Target, an XRE family transcriptional regulator: MKKIPLSKYLEEHGTQAALAAALGVNQSAISQMVRAGRSIEITLYDDGSIEANEIRPIPARPKRTAA

Starting design, a 94-residue minibinder: NSKKEELKRREFEREFEKVAEEYKEEVIRELGFSDETFQRIVNIIKEYLEMIPEPPSSSFLDDLRRFFERFAKEGEAELPMPSGKLTLIAERVQ

Modelled complex:
Amino acid sequence: MKKIPLSKYLEEHGTQAALAAALGVNQSAISQMVRAGRSIEITLYDDGSIEANEIRPIPARPKRTAA
Amino acid sequence: NSKKEELKRREFEREFEKVAEEYKEEVIRELGFSDETFQRIVNIIKEYLEMIPEPPSSSFLDDLRRFFERFAKEGEAELPMPSGKLTLIAERVQ
Repeated sequence: MKKIPLSKYLEEHGTQAALAAALGVNQSAISQMVRAGRSIEITLYDDGSIEANEIRPIPARPKRTAA
Repeated sequence: NSKKEELKRREFEREFEKVAEEYKEEVIRELGFSDETFQRIVNIIKEYLEMIPEPPSSSFLDDLRRFFERFAKEGEAELPMPSGKLTLIAERVQ
């Protein structure tokens, strides 16, 4: 099992189209992940399967301050 | 074909919204979120489901309930997705 940041995976292992096909997602989703700088980690399993894992921090602050 | 698929997806979206609404007050109360922040979480999950051409299975709703329960209680939880895992982590105001 090997874990690689999305940007490094795309530089070293494959194209956006190939990754999208392997993950079963639209290629536009991969493009958006890259442009938005999302924290995506690619896991490469020994059997050749692949996953994209994301960690999203969610701020707990109120949207609106009371007057 | 595409019409049948769209109807199936609309039905899933209704069930998804019901589950989200079921847990909304608990998540907001336990984590100190605003309504907008909760809606942002819901929208993130919807974006993931839209990336996937296949309609979600009914077991996803069980995963979603389990996710919300853990997220409210612990402030972080993993949601299994066909592409991998989505992990949300609440950043509490200190």

All structures and effects on binding described here are computed predictions, not measurements.

Trial 1 makes A20V+S83G. Binder Ala20 has no stable target contact, while Ser83, in a loop, shares a backbone hydrogen bond with target Ala52. Predicted affinity is lower. Val20 still makes no contact, and Gly83 keeps the bond and adds one to target Leu23, so the contacts do not explain the loss.

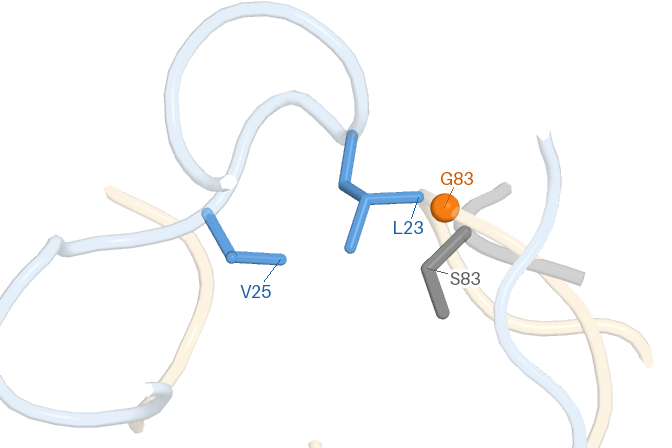
S83G near target Leu23 and Val25, with the old side chain gray, the new one orange and target residues blue. These views use one predicted model apiece and draw its polar contacts as dashes; the text follows the consensus of the predictions, so the two can differ.

Trial 2 tests M51I+K85Y. Binder Met51, in helix 2, rests against target Val25, Ala29 and Met33 and bonds to the Asn26 backbone; the backbone of loop residue Lys85 bonds to target Asn53 and Glu54. The variant ranks worse. Its placement on the target is uncertain, and either substitution could be responsible.

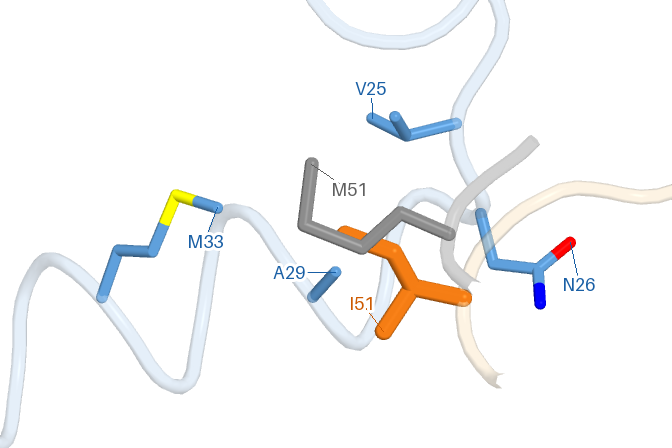
M51I with target Val25, Asn26, Ala29 and Met33.

Trial 3 isolates S83G, at the backbone link to target Ala52. The result is a predicted loss. The link survives, so the cost may come from glycine's flexibility or the missing serine hydroxyl.

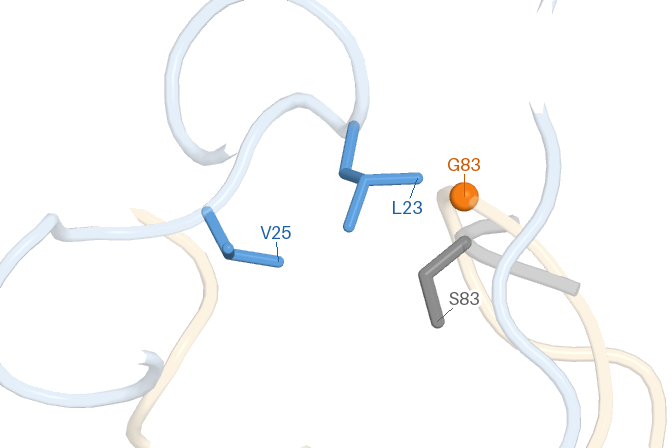
S83G beside target Leu23 and Val25.

Trial 4, M51V+R92I, changes the methionine on the target's hydrophobic patch and Arg92 in binder strand 2, which grazes target Ala60. Predicted affinity is far lower. No reliable complex emerges; short, branched valine may fail to reach the surface that methionine covers.

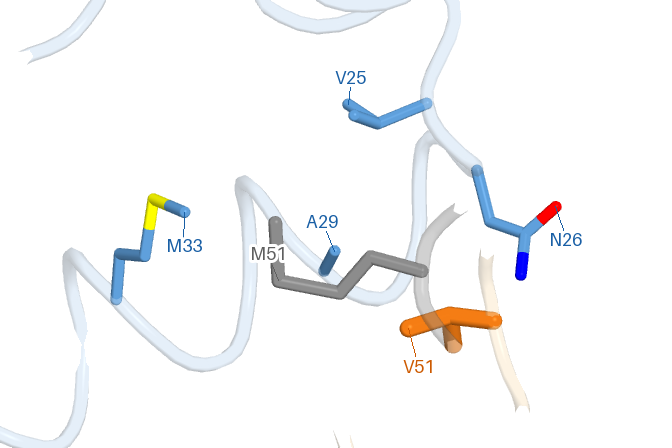
M51V, overlaid on the earlier design's pose, with target Val25, Asn26, Ala29 and Met33.

Trial 5 makes L88I in strand 2, where leucine lies against target Arg56 and Ile58. The ranking is essentially unchanged, and the substitution is not kept. Ile88 retains only the Arg56 contact, suggesting some tolerance of side-chain shape here.

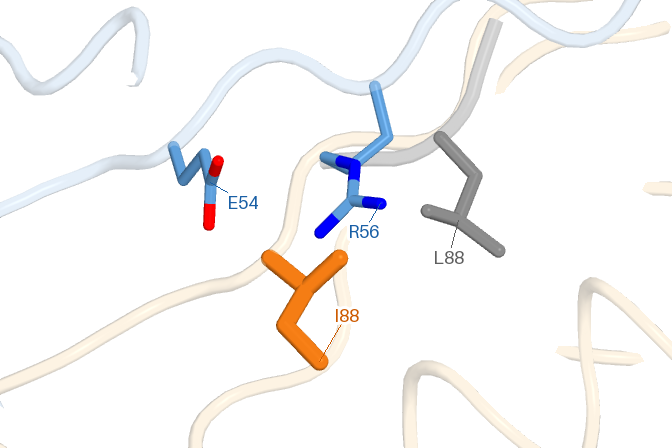
L88I with target Glu54 and Arg56, the old binder overlaid on the new pose.

Trial 6 combines I44Y+M51R in helix 2, where Ile44 contacts target Arg56 and Met51 covers the hydrophobic patch. A large predicted loss follows. The binder has no dependable placement; a charge on the nonpolar patch, crowding by tyrosine, or both could be the cause.

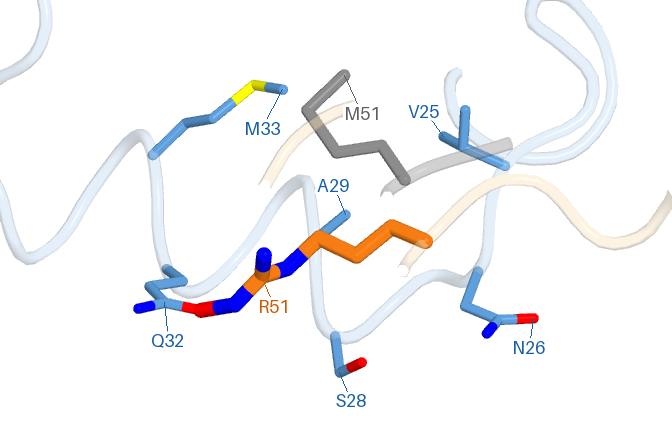
M51R among target Val25, Asn26, Ser28, Ala29, Gln32 and Met33.

Trial 7 tests Y48A+S83G. Binder Tyr48, in helix 2, hydrogen-bonds to target Arg38 and Glu54, and Ser83 bonds to target Ala52. This pair ranks worse. Ala48 loses contact, Gly83 keeps its bond, and binder Leu86 now meets target Glu54. Because S83G is unfavorable alone, the cost of removing tyrosine is unclear.

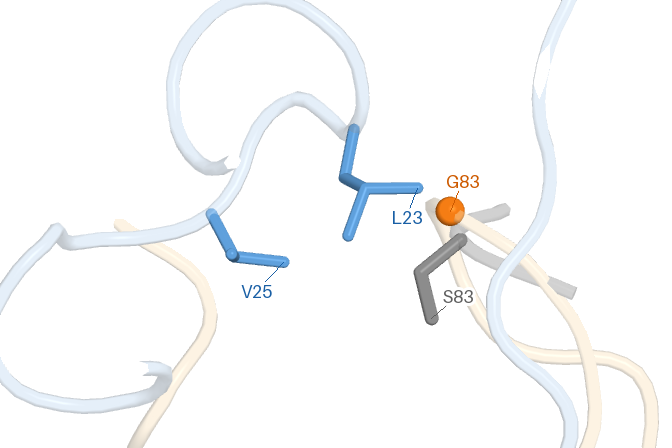
S83G with target Leu23 and Val25.

Trial 8 makes R40E+E91Q. Binder Arg40, in helix 2, has no lasting contact; Glu91, in strand 2, touches target Pro57 and pairs with the backbone of Ile58 and Ala60. Predicted affinity is higher, and this variant replaces the start as the working design. Glu40 makes no stable contact, but Gln91 now lies against target Ile55 and pairs with Arg56 and Ile58. The strand appears to slide by two residues, bringing binder Lys85 opposite target Ala52. Neutral glutamine may favor this register, although neither substitution is tested alone.

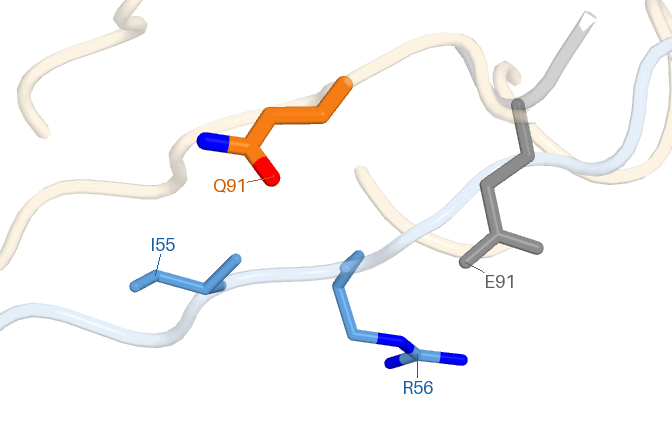
E91Q with target Ile55 and Arg56, the old binder overlaid on the new pose.

Trial 9 introduces K85M+V93M at either end of strand 2. Binder Lys85 now touches target Leu23 and bonds to Ala52, while Val93 contacts target Pro57 and Pro59 and pairs with Ile58 and Ala60. The variant ranks far worse. Its pose is unreliable, perhaps because the substitutions disturb the ends of the strand pairing.

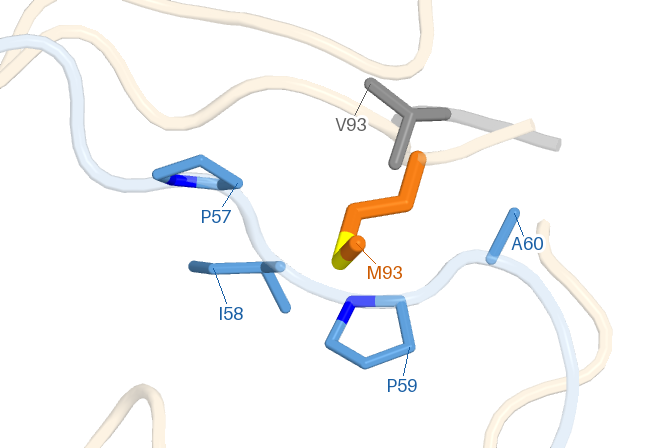
V93M with target Pro57, Ile58, Pro59 and Ala60.

Trial 10, Y48P+M51L, replaces the tyrosine bonded to target Glu54 and the methionine contacting target Asn26, Ala29 and Met33. Predicted affinity is much lower. No trustworthy pose results. Proline probably distorts helix 2, so leucine cannot be judged separately.

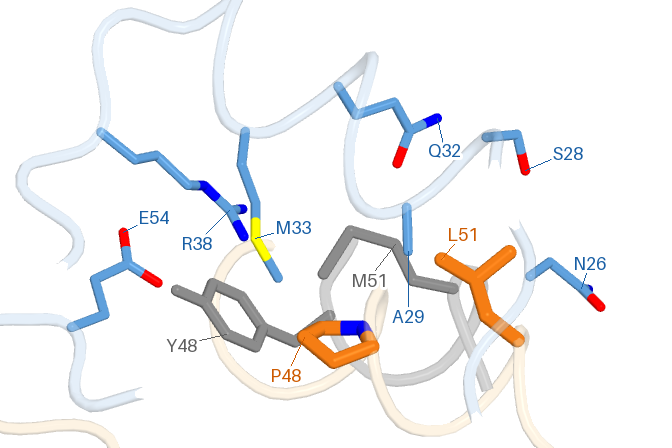
Y48P+M51L with target Asn26, Ser28, Ala29, Gln32, Met33, Arg38 and Glu54.

Trial 11 tests E50Q+Q91V. Binder Glu50, in helix 2, brushes target Asn26, and Gln91 contacts target Ile55, Arg56 and Ile58. Predicted affinity holds about level, and the working design stays. Gln50 makes a backbone hydrogen bond to Asn26, while Val91 loses the Ile55 contact but keeps its backbone pairing. These changes may be minor or may cancel.

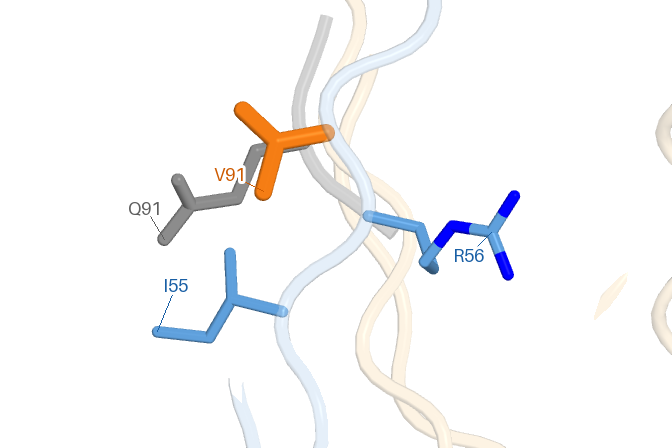
Q91V beside target Ile55 and Arg56.

Trial 12 makes T37E+I52L. Binder Thr37, in helix 2, lightly touches target Ile58, Pro59 and Arg61, and loop residue Ile52 skims target Gly24 and Val25. The pair gives a predicted gain and enters the working design. Both new residues make only marginal contacts, but binder Glu47 gains a salt bridge to target Arg56, and binder Gln94 meets target Pro62. The benefit may therefore be indirect, and cannot be assigned to either substitution.

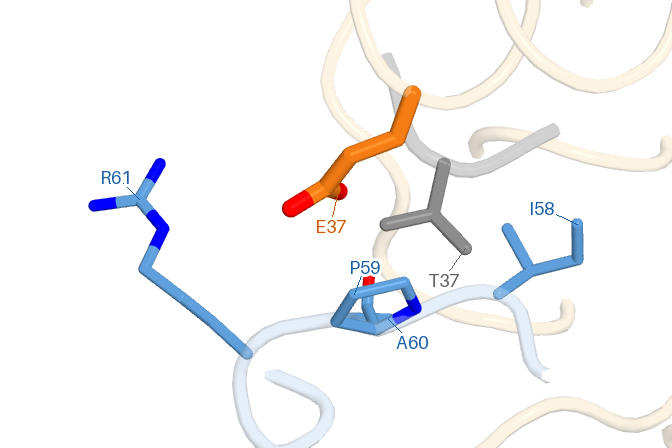
T37E with target Ile58, Pro59, Ala60 and Arg61.

Trial 13 combines L52T+K85I. Binder Leu52 grazes target Gly24 and Asn26, and Lys85 leans on target Leu23 while bonding to Ala52. The predicted loss is large. Thr52 has no stable contact, and Ile85 keeps only the backbone bond. Binder Ser83, Leu88 and Arg92 also lose contacts with target Leu23, Arg56 and Ala60, respectively, suggesting a loosening along the strand.

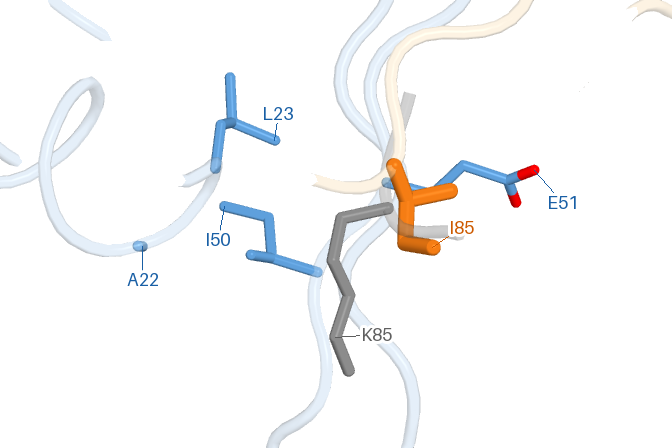
K85I with target Ala22, Leu23, Ile50 and Glu51.

Trial 14, M51S+L88H, alters the methionine on target Val25, Ala29 and Met33 and the leucine against target Arg56. It ranks far worse. The complex cannot be modelled with confidence, plausibly because both substitutions trade hydrophobic packing for more polar groups.

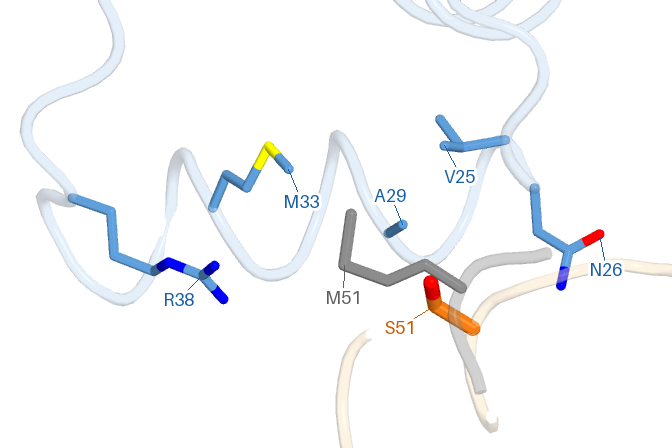
M51S, overlaid on the earlier design's pose, with target Val25, Asn26, Ala29, Met33 and Arg38.

Trial 15 makes L52F, where leucine has glancing contact with target Gly24 and Asn26. Predicted affinity is lower. Phe52 settles against target Gly24 and Val25, but binder Pro53 loses its own Val25 contact. The larger ring seems to gain its place at a neighbor's expense.

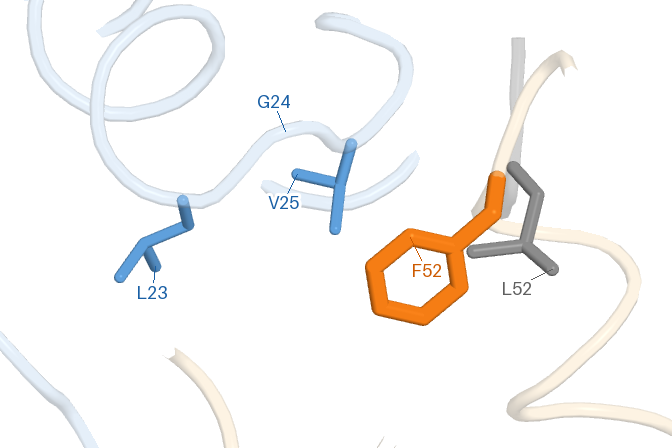
L52F with target Leu23, Gly24 and Val25.

Trial 16 tests E69K at a helix 3 position with no stable target contact. The variant ranks better and becomes the working design. Lys69 also stays clear of the target. Binder Glu40 gains contact with target Pro59 and a hydrogen bond to the Ala60 backbone, while binder Arg92 and Val93 lose contacts with Ala60, and binder Gln94 leaves target Pro62. The charge reversal may act indirectly, but the contacts do not establish how.

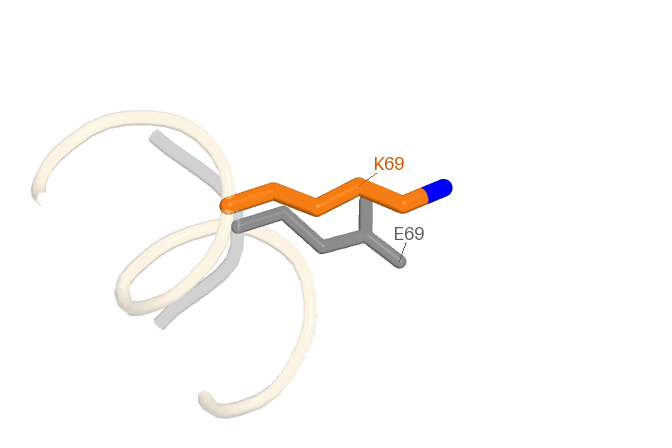
E69K, with no target residue near enough to draw.

Trial 17 makes E76V in strand 1, where glutamate has no persistent target contact. Predicted affinity is about the same, and the substitution is not carried forward. Val76 likewise makes no contact, and binder Gln91 loses its packing against target Ile55, which again appears dispensable.

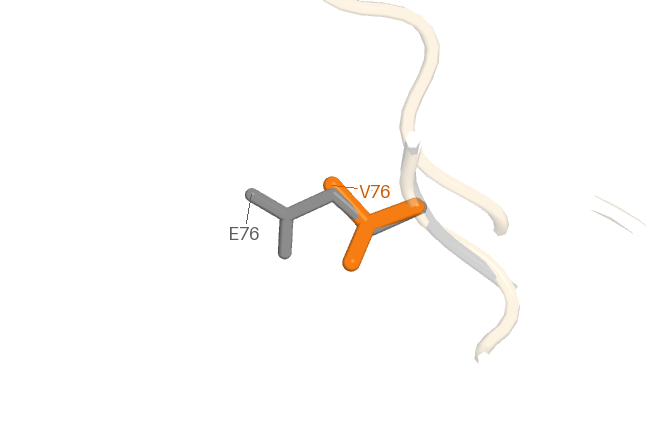
E76V, with no target residue close enough to show.

The best design carries T37E+R40E+I52L+E69K+E91Q, ranks far better than the start and has a confidently predicted interface: NSKKEELKRREFEREFEKVAEEYKEEVIRELGFSDEEFQEIVNIIKEYLEMLPEPPSSSFLDDLRRFFKRFAKEGEAELPMPSGKLTLIAQRVQ

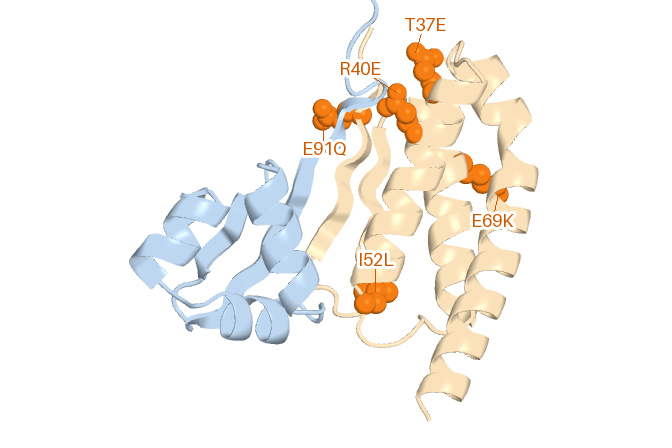
The final complex, with the target pale blue, the binder pale orange and side chains that differ from the start as orange spheres.

The predictions favor a binder that holds this target with a strand and a helix. Binder Lys85, Thr87, Ile89, Gln91 and Val93 pair with the target backbone from Ala52 to Ile58. Nonpolar Ile89 and Val93 pack against target Ile55 and Pro57, and the long Lys85 side chain lies on target Leu23. Binder position 88 accepts leucine or isoleucine, and position 91 appears to accept glutamine or valine.

On the helix, the favored arrangement places flexible, hydrophobic Met51 on target Val25, Ala29 and Met33, and aliphatic Ile41 and Ile44 on target Ile58. Binder Tyr48 hydrogen-bonds to target Glu54, binder Glu47 forms salt bridges with target Arg38 and Arg56, and binder Glu37 and Glu40 lie beside target Pro59.

Every variant replacing binder Tyr48, Met51 or Lys85 has lower predicted affinity, although each carries a second substitution, so keeping them is the cautious choice. The predictions also argue against glycine at binder position 83, phenylalanine at 52 and, less directly, proline within the contacting helix.